Designing a nanobody against HECTD4

The target is a portion of human HECTD4, a probable E3 ubiquitin-protein ligase. The site considered here is formed by helices and neighbouring loops, with a mixture of nonpolar and charged side chains.

Target sequence: SGGDPTYAFNIRFTGEEVHGTSGSFRHFLWQVCKELQSSSLSLLLLCPSSAVNKNKGKYILTPSPITYGEEQLLHFLGQLLGIAIRADVPLPLDLLPSFWKTLVGEPLDPEQDLQEADILTYNYVKKFESINDETELEALCAEIASQHLATESPDSPNKPCCRFTYLTMTGEEVELCSRGRHILVAWENKDIYAAAIRSLRLRELQNVECVTAVRAGLGSIIPLQLLTMLSPLEMELRTCGLPYINLEFLKAHTMYQVGLMETDQHIEFFWGALEMFTQEELCKFIKFACNQERIPFTCPCKDGGPDTAHVPPYPMKIAPPDGTAGSPDSRYIRVETCMFMIKLPQYSSLEIMLEKLRCAIHYREDPLSG

Starting nanobody sequence: ELQLVESGGGLVQAGGSLTVSCAASGFTFKSNWMGWSRQAPGKERELVAAISFRGRTYYADTVKGRFTISRDNAKNTLYLQMNSLKPEDTAMYYCAKGTYESFFGPDYWGQGTQVTVSG

Structure prediction before any mutation:
Amino acid sequence: SGGDPTYAFNIRFTGEEVHGTSGSFRHFLWQVCKELQSSSLSLLLLCPSSAVNKNKGKYILTPSPITYGEEQLLHFLGQLLGIAIRADVPLPLDLLPSFWKTLVGEPLDPEQDLQEADILTYNYVKKFESINDETELEALCAEIASQHLATESPDSPNKPCCRFTYLTMTGEEVELCSRGRHILVAWENKDIYAAAIRSLRLRELQNVECVTAVRAGLGSIIPLQLLTMLSPLEMELRTCGLPYINLEFLKAHTMYQVGLMETDQHIEFFWGALEMFTQEELCKFIKFACNQERIPFTCPCKDGGPDTAHVPPYPMKIAPPDGTAGSPDSRYIRVETCMFMIKLPQYSSLEIMLEKLRCAIHYREDPLSG
Amino acid sequence: ELQLVESGGGLVQAGGSLTVSCAASGFTFKSNWMGWSRQAPGKERELVAAISFRGRTYYADTVKGRFTISRDNAKNTLYLQMNSLKPEDTAMYYCAKGTYESFFGPDYWGQGTQVTVSG
């Protein structure tokens, strides 16, 4: 029936779209990924480190018990990953490296993956691990307890009270062991306390139930048994592409339509203008030109050159504009997003080219533009 | 002329060891994942081991810890070292290749080499 993104998407995919498919399909995937990473769904959670500008904007699977409905959505996410691989259309998902490790079955690193996901908890745990005398521990626990002044009286009125509890990534207080709410952190057990917090976070990142659901959806599209042959980075690149725009790579793989040469003066202005763009502006340019924020991952060449070896399935093309009316400098840049084709007027200077390109990327953000 | 030619099969007693090899030609060996599938009489073909061009491996649960896959890109040769062989390992062993682009499993097989484990 209508309204279910999984159902609608499955119907569309059974048509087996070819490379160079419509911009409306790529726009649909962009919208779905935006909704998956929105606060209105509880499926993905911004990693805690993003609060301190580490891995800002990176998501993990929300580490909480899942409902049947959430299981179905995670299954759908797995299907999207598989479809991205088959269609060579990168998804604009920003997932933490620990997600990709768990997806392909690579073990988490208890230092690096914790630090990347939740630097505040990592630093907290390291404080307890580095304490060498009981007075320092008492001072640290007093400091922590003062941050909870309004919440409860200590069971030990003469000592700060840290208990074997901690907040989950979703903000829920949980016991770190049986009856942890009744166990005070003391010199004798401080290392056990630190280890329990590490264990909690690593279990949350491993997220076995959610990853199992994602893998089930992925397995309906590609054979799961081959995932162990991919690195986490390779899996990310095959599904989500490069997170930044490599201008030299884009230039090397741009095709010029009949009558145009890379050495034409206005083509040199075009590339010169893009060299002046920030990464944010380059992403807006790619979205203007082909309705997606990322360039597809190129496959290794026959000689095993993994990052430079294959023509993208969707090369950018530069073509002359339609029609001949008026001065080139008075015309606007037009695109056919389905074909990644840019209809570029013969602008007379770098300054005009830069102005027109910046206008084009801002035009896309104007709701009154057509 | 893509070719995968297996060799090294034969009769071996239970608990013994055997190495099968696969000589490859007609494609860029180092750019492909390679693997070994086996088929026992009356059973479906089973992928038992695979190795990517970067050396990452896969092993079926039934052979994990006993079999070791390796490749020599300079000689365009794939190997499967089989230790602690059991009678249920008796099968025709096929060299297989695939590409990263497909993820749909092997896209070409050799003619196979017979491995028989007795006793």
């Amino acid at each position: 029936s209508g309204g279910d993104p999984t159902y609608a998407f499955n119907i569309r995919f059974t048509g087996e779209e070819v490379h160079g498919t419509s911009g409306s399909f790529r726009h649909f995937l962009w919208q779905v990924c935006k909704e998956l990473q929105s606060s209105s769904l509880s499926l993905l959670l911004l990693c805690p480190s993003s609060a301190v500008n580490k891995n800002k904007g990176k998501y993990i699977l929300t580490p909480s018990p899942i409902t049947y409905g959430e299981e179905q959505l995670l299954h759908f996410l797995g299907q999207l990953l598989g479809i991205a691989i088959r269609a060579d259309v990168p998804l604009p998902l920003d997932l933490l490296p620990s997600f990709w490790k768990t997806l392909v079955g690579e073990p988490l690193d208890p230092e690096q993956d914790l630090q990347e996901a939740d630097i505040l908890t990592y630093n907290y745990v390291k404080k307890f691990e580095s304490i060498n005398d009981e007075t320092e521990l008492e001072a640290l626990c007093a400091e922590i307890a003062s941050q909870h002044l309004a919440t409860e009286s200590p069971d030990s009125p003469n000592k700060p009270c840290c208990r074997f509890t901690y907040l989950t990534m979703t903000g829920e207080e949980v016991e770190l062991c049986s009856r942890g709410r009744h166990i005070l952190v003391a010199w004798e057990n401080k290392d056990i306390y630190a280890a329990a917090i590490r264990s909690l976070r690593l279990r949350e990142l491993q997220n076995v139930e959610c990853v199992t659901a994602v893998r089930a959806g992925l397995g309906s599209i590609i054979p799961l048994q081959l995932l162990t042959m991919l690195s986490p980075l390779e899996m990310e690149l095959r599904t989500c592409g490069l997170p930044y725009i490599n201008l030299e790579f884009l230039k090397a793989h741009t095709m010029y339509q009949v009558g145009l040469m890379e050495t034409d003066q206005h083509i040199e202005f075009f590339w010169g203008a893009l060299e002046m763009f920030t990464q944010e502006e380059l992403c807006k340019f790619i979205k203007f030109a082909c309705n997606q924020e990322r360039i597809p991952f190129t496959c290794p060449c026959k000689d095993g050159g993994p990052d430079t070896a294959h023509v993208p399935p969707y090369p950018m093309k530069i073509a002359p504009p339609d029609g001949t009316a008026g001065s080139p400098d008075s015309r606007y840049i037009r695109v056919e997003t389905c074909m990644f084709m840019i209809k570029l007027p013969q602008y007379s200077s770098l300054e005009i080219m830069l102005e027109k390109l910046r206008c084009a990327i801002h035009y896309r953000e104007d709701p009154l533009s057509g | 002329e893509l070719q995968l030619v297996e060799s090294g099969g034969g009769l071996v007693q239970a608990g013994g060891s055997l190495t099968v090899s696969c000589a490859a030609s007609g494609f860029t060996f180092k750019s492909n994942w390679m693997g070994w599938s086996r088929q026992a009489p009356g059973k479906e073909r089973e992928l038992v081991a695979a190795i990517s061009f970067r050396g990452r491996t896969y092993y079926a649960d039934t052979v994990k810890g006993r079999f070791t896959i390796s490749r020599d890109n300079a000689k365009n040769t794939l190997y499967l070292q089989m230790n602690s062989l059991k009678p249920e390992d008796t099968a025709m062993y096929y060299c297989a290749k695939g590409t990263y682009e497909s993820f749909f499993g092997p896209d070409y097989w050799g003619q196979g080499t017979q491995v028989t484990v007795s006793g």

Residues are numbered sequentially along each chain, not by an antibody scheme. All structures and outcomes here are computed, with no binding measured. The starting nanobody is the first running best, and it has no reliably predicted position on the target.

What do Thr28Tyr in CDR1 and Glu101Asn in CDR3 do together? Predicted affinity falls. The swaps add an aromatic ring and remove a negative charge, but neither design is placed reliably, so contacts cannot explain the loss.

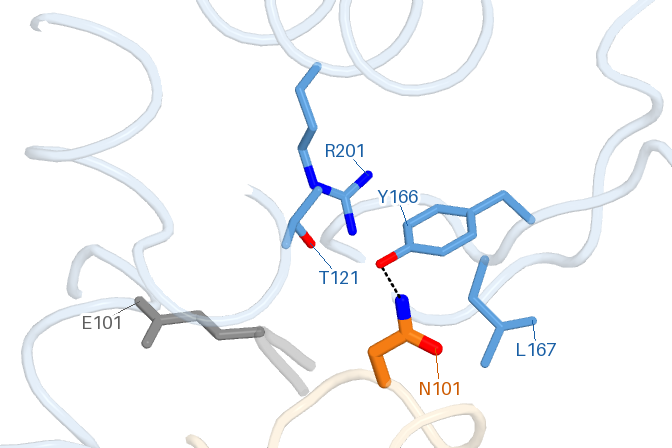
Glu101Asn, with the old side chain in gray, the new one in orange, and target residues Thr121, Tyr166, Leu167 and Arg201 in blue. The close-ups each come from a single predicted structure, whose polar contacts are dashed; only those that persist from model to model count as bonds in the text.

How does Ser52Met in CDR2 fare? It is expected to reduce affinity. A small polar side chain becomes long and nonpolar, but the binding position remains uncertain and offers no explanation. The start stays the running best.

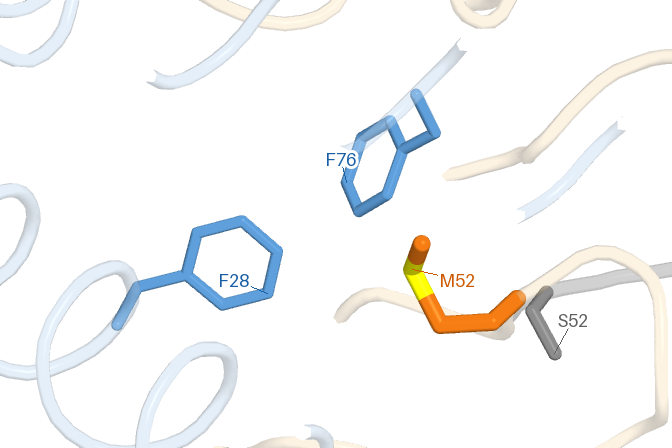
Ser52Met, with target residues Phe28 and Phe76.

What follows from pairing Phe53Thr in CDR2 with Glu101Asp in CDR3? Predicted affinity rises, and both swaps are carried forward. The nanobody now takes a defined position, in which its Asp101 forms a salt bridge with target Arg238, while its Thr53 makes no consistent contact. Aspartate has the same charge as glutamate on a shorter arm, which may suit the spacing, though this trial cannot divide the credit between the swaps.

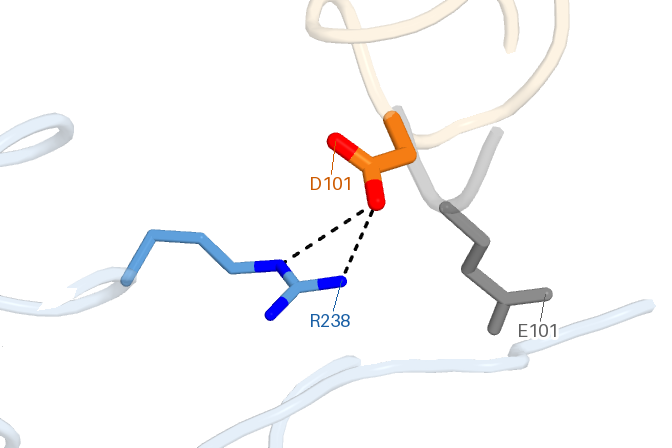
Glu101Asp, with target residue Arg238.

What happens with Asp101Glu and Gly105Tyr, both in CDR3? The result is a large predicted loss. In the running best, Asp101 pairs with target Arg238 and Gly105 grazes target Leu226, whereas the variant cannot be placed reliably. The longer acid may misalign the salt bridge, or tyrosine may crowd a loop that needs glycine's flexibility.

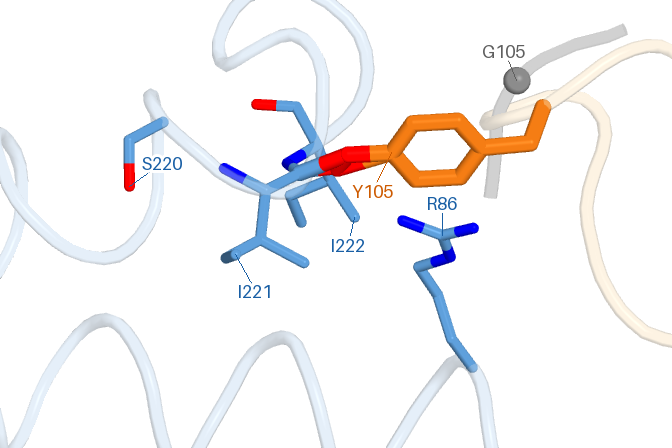
Gly105Tyr, with target residues Arg86, Ser220, Ile221 and Ile222.

What if Asp101Glu comes with Tyr58Phe in CDR2? Predicted affinity decreases, and neither swap is kept. The binder's Tyr58 lies against target Gln225 and Met229, but with its hydroxyl removed and the acid lengthened, the binding position becomes uncertain. Both trials that restore glutamate lose ground, which suggests a preference for aspartate without isolating it.

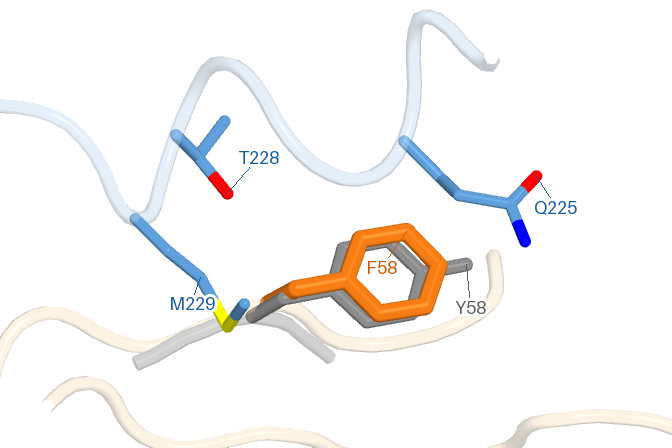
Tyr58Phe, with target residues Gln225, Thr228 and Met229.

What is the effect of Ser102Met in CDR3? Predicted affinity falls sharply, so the swap is dropped. Serine only brushes target Leu226, Met229 and Leu230, and methionine leaves the nanobody without a dependable placement. The patch is nonpolar, so the trouble may be methionine's length or flexibility.

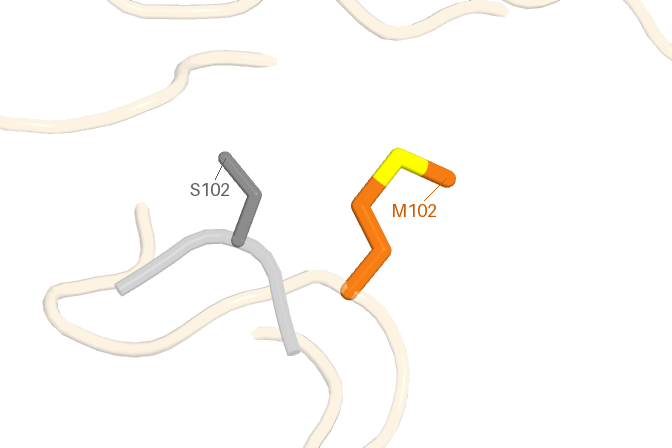
Ser102Met, with no target residue near enough to be drawn.

What is the effect of Ser102Ile? Predicted affinity rises sharply, giving a new running best. Isoleucine rests firmly against target Leu226 and Met229. The nanobody shifts, bringing its Phe103 onto target Leu226 and its Phe104 onto target Thr298. Meanwhile Phe103 leaves target Met235 and Arg238, and the binder's Ser52 leaves target Met229. Since methionine is also nonpolar, isoleucine's compact, branched shape probably matters.

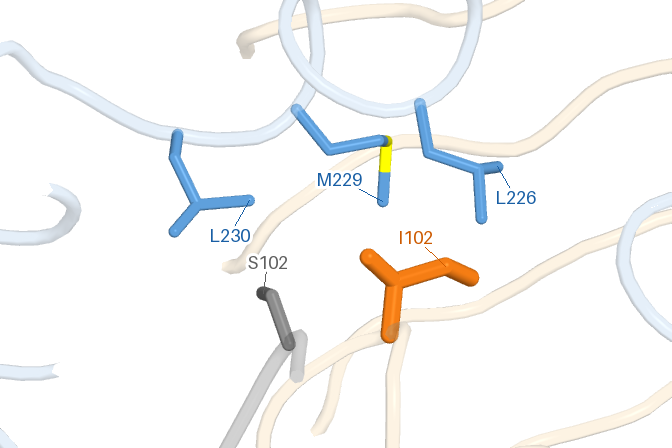
Ser102Ile, with target residues Leu226, Met229 and Leu230.

How does the design respond to Phe104Leu in CDR3? Predicted affinity is about unchanged, and the swap is not kept. Phenylalanine leans on target Arg238 and Thr298, while leucine, in a shifted complex, skims target Phe9 and Asn10. The binder's Tyr58 leaves target Leu226, but its Glu44 gains a hydrogen bond to the backbone of target Gly3 and its Arg45 meets target Pro5. These changes may cancel out.

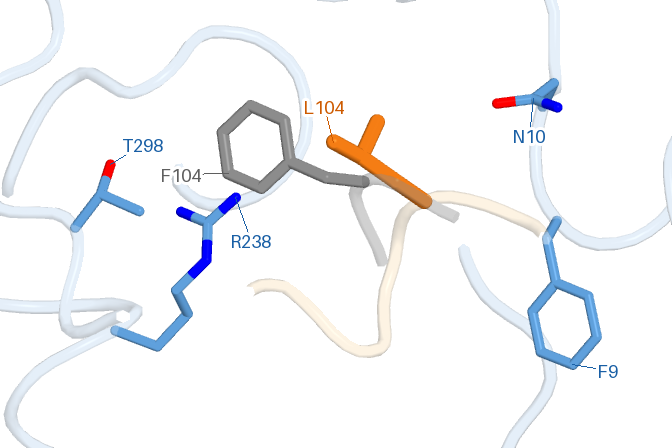
Phe104Leu, with target residues Phe9, Asn10, Arg238 and Thr298.

What does Phe103Leu do in the same loop? Predicted affinity holds roughly level, and phenylalanine stays. Both side chains nestle among target Ile85, Ile222, Leu226 and Leu230, suggesting that this pocket needs nonpolar bulk more than an aromatic ring. A shift may also compensate: the binder's Ser52 reaches target Met229, and its Tyr100 meets target Ala309 and hydrogen bonds to the backbone of target Cys299.

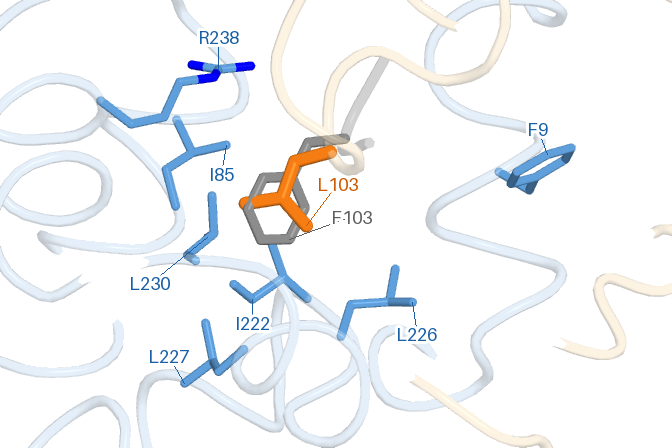
Phe103Leu, with target residues including Ile85, Ile222, Leu226 and Leu230.

What comes of Asp101Leu in CDR3? This swap is expected to reduce affinity greatly and is discarded. Aspartate sits against target Arg238 and pairs with its charge. Leucine cannot form that salt bridge, and the nanobody no longer has a clear position. Because the swap is made alone, it supports the inference that the charge pair anchors the loop.

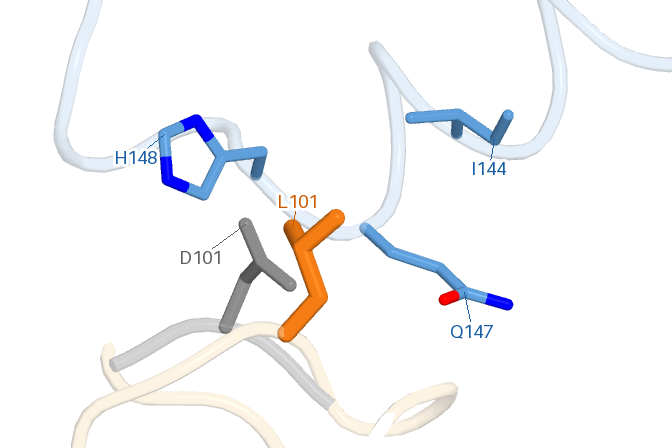
Asp101Leu, with target residues Ile144, Gln147 and His148.

How does Phe104Thr in CDR3 compare with the running best? It brings a predicted gain and is carried forward. The ring's close contacts with target Arg238 and Thr298 give way to light ones with target Arg12 and Arg238, so tighter packing does not explain the gain. As leucine makes little difference here, a small polar side chain may suit the neighbouring arginines better than a larger nonpolar one.

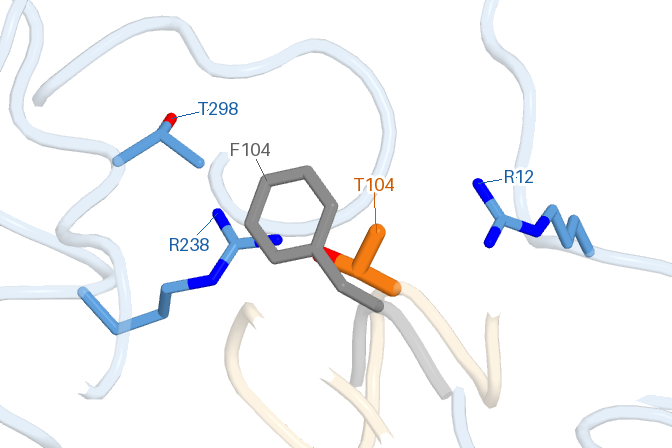
Phe104Thr, with target residues Arg12, Arg238 and Thr298.

Where does Ser52Tyr in CDR2 lead? Predicted affinity decreases steeply, and serine is retained. Serine only just reaches target Met229, whereas tyrosine presses against target Met229, Leu230, Glu234 and His253 with the nanobody in a different orientation. The ring may not fit the earlier arrangement, so that its new contacts come at the expense of the wider interface.

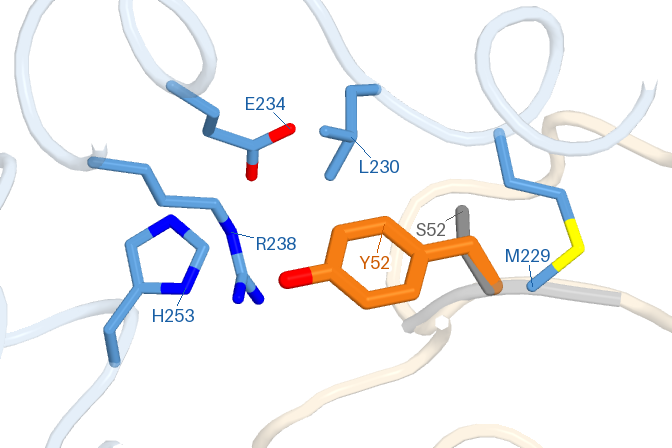
Ser52Tyr, with target residues Met229, Leu230, Glu234, Arg238 and His253.

What results from Tyr100Met in CDR3? There is a slight predicted loss, and the running best stands. Tyrosine rests on target Thr298, while methionine turns to target Ala309 and His310. As the nanobody shifts, its Leu47 and Pro106 lose target Phe9, its Tyr58 loses target Leu226, and its Asp101 nears the like charge of target Asp88. New contacts with target Phe13 and Met229 may offset part of that cost.

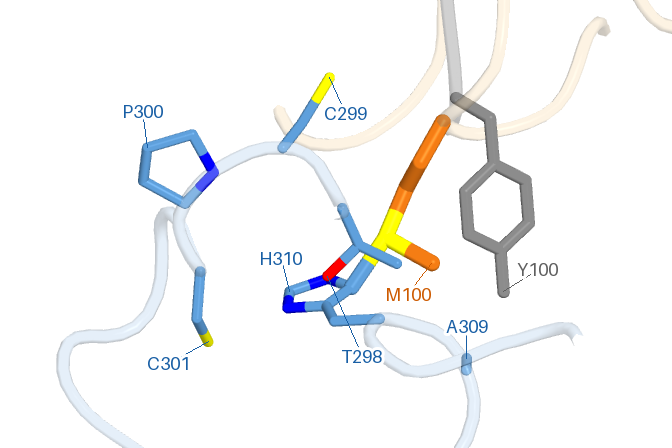
Tyr100Met, with target residues including Thr298, Ala309 and His310.

What do Ser31Met in CDR1 and Asp107Arg in CDR3 do together? Predicted affinity falls, and both are set aside. Serine lightly contacts target Cys301, Lys302 and Asp303, and methionine is just as loose against target Cys299 and Pro300. Arginine forms a salt bridge with target Asp307, where the binder's aspartate has no regular partner. The accompanying shift adds contacts with target Asp303 and Tyr7 but takes the binder's Tyr58 off target Leu226. These contacts do not clearly explain the loss, and neither swap can be singled out.

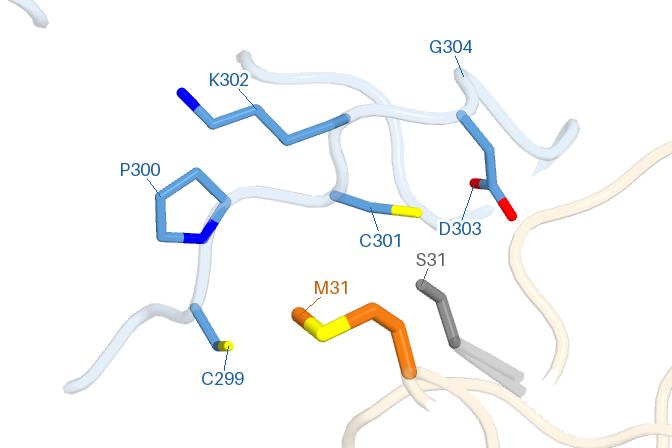
Ser31Met, with the target loop from Cys299 to Gly304.

The best design overall carries Phe53Thr, Glu101Asp, Ser102Ile and Phe104Thr. It shows a large predicted gain over the start, and its interface is modelled with moderate confidence.

Final nanobody sequence: ELQLVESGGGLVQAGGSLTVSCAASGFTFKSNWMGWSRQAPGKERELVAAISTRGRTYYADTVKGRFTISRDNAKNTLYLQMNSLKPEDTAMYYCAKGTYDIFTGPDYWGQGTQVTVSG

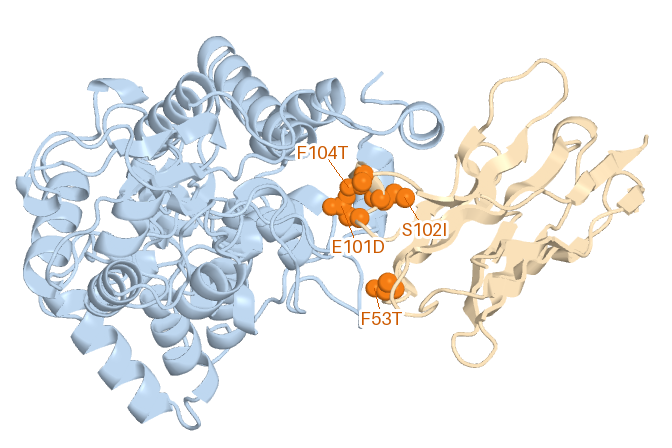
The whole final complex, with the target in pale blue, the binder in pale orange and the side chains that differ from the start as orange spheres.

Against this target, the predictions favor a CDR3 with a short acid at 101 for target Arg238, a compact, branched nonpolar residue at 102 for target Leu226 and Met229, and phenylalanine or leucine at 103 for the pocket around target Ile85 and Ile222. Small, polar threonine is preferred at 104, and tyrosine narrowly at 100.

Around that core, the binder's Trp33, Ser37, Leu47 and Pro106 gather on target Phe9, its Tyr58 covers target Gln225, Leu226 and Met229, and its Arg56 pairs with target Glu106, though no trial tests these positions alone. The predictions argue against leucine at 101, methionine at 102 and large side chains at 52, and they do not reliably reward extra contacts that move the rest of the nanobody.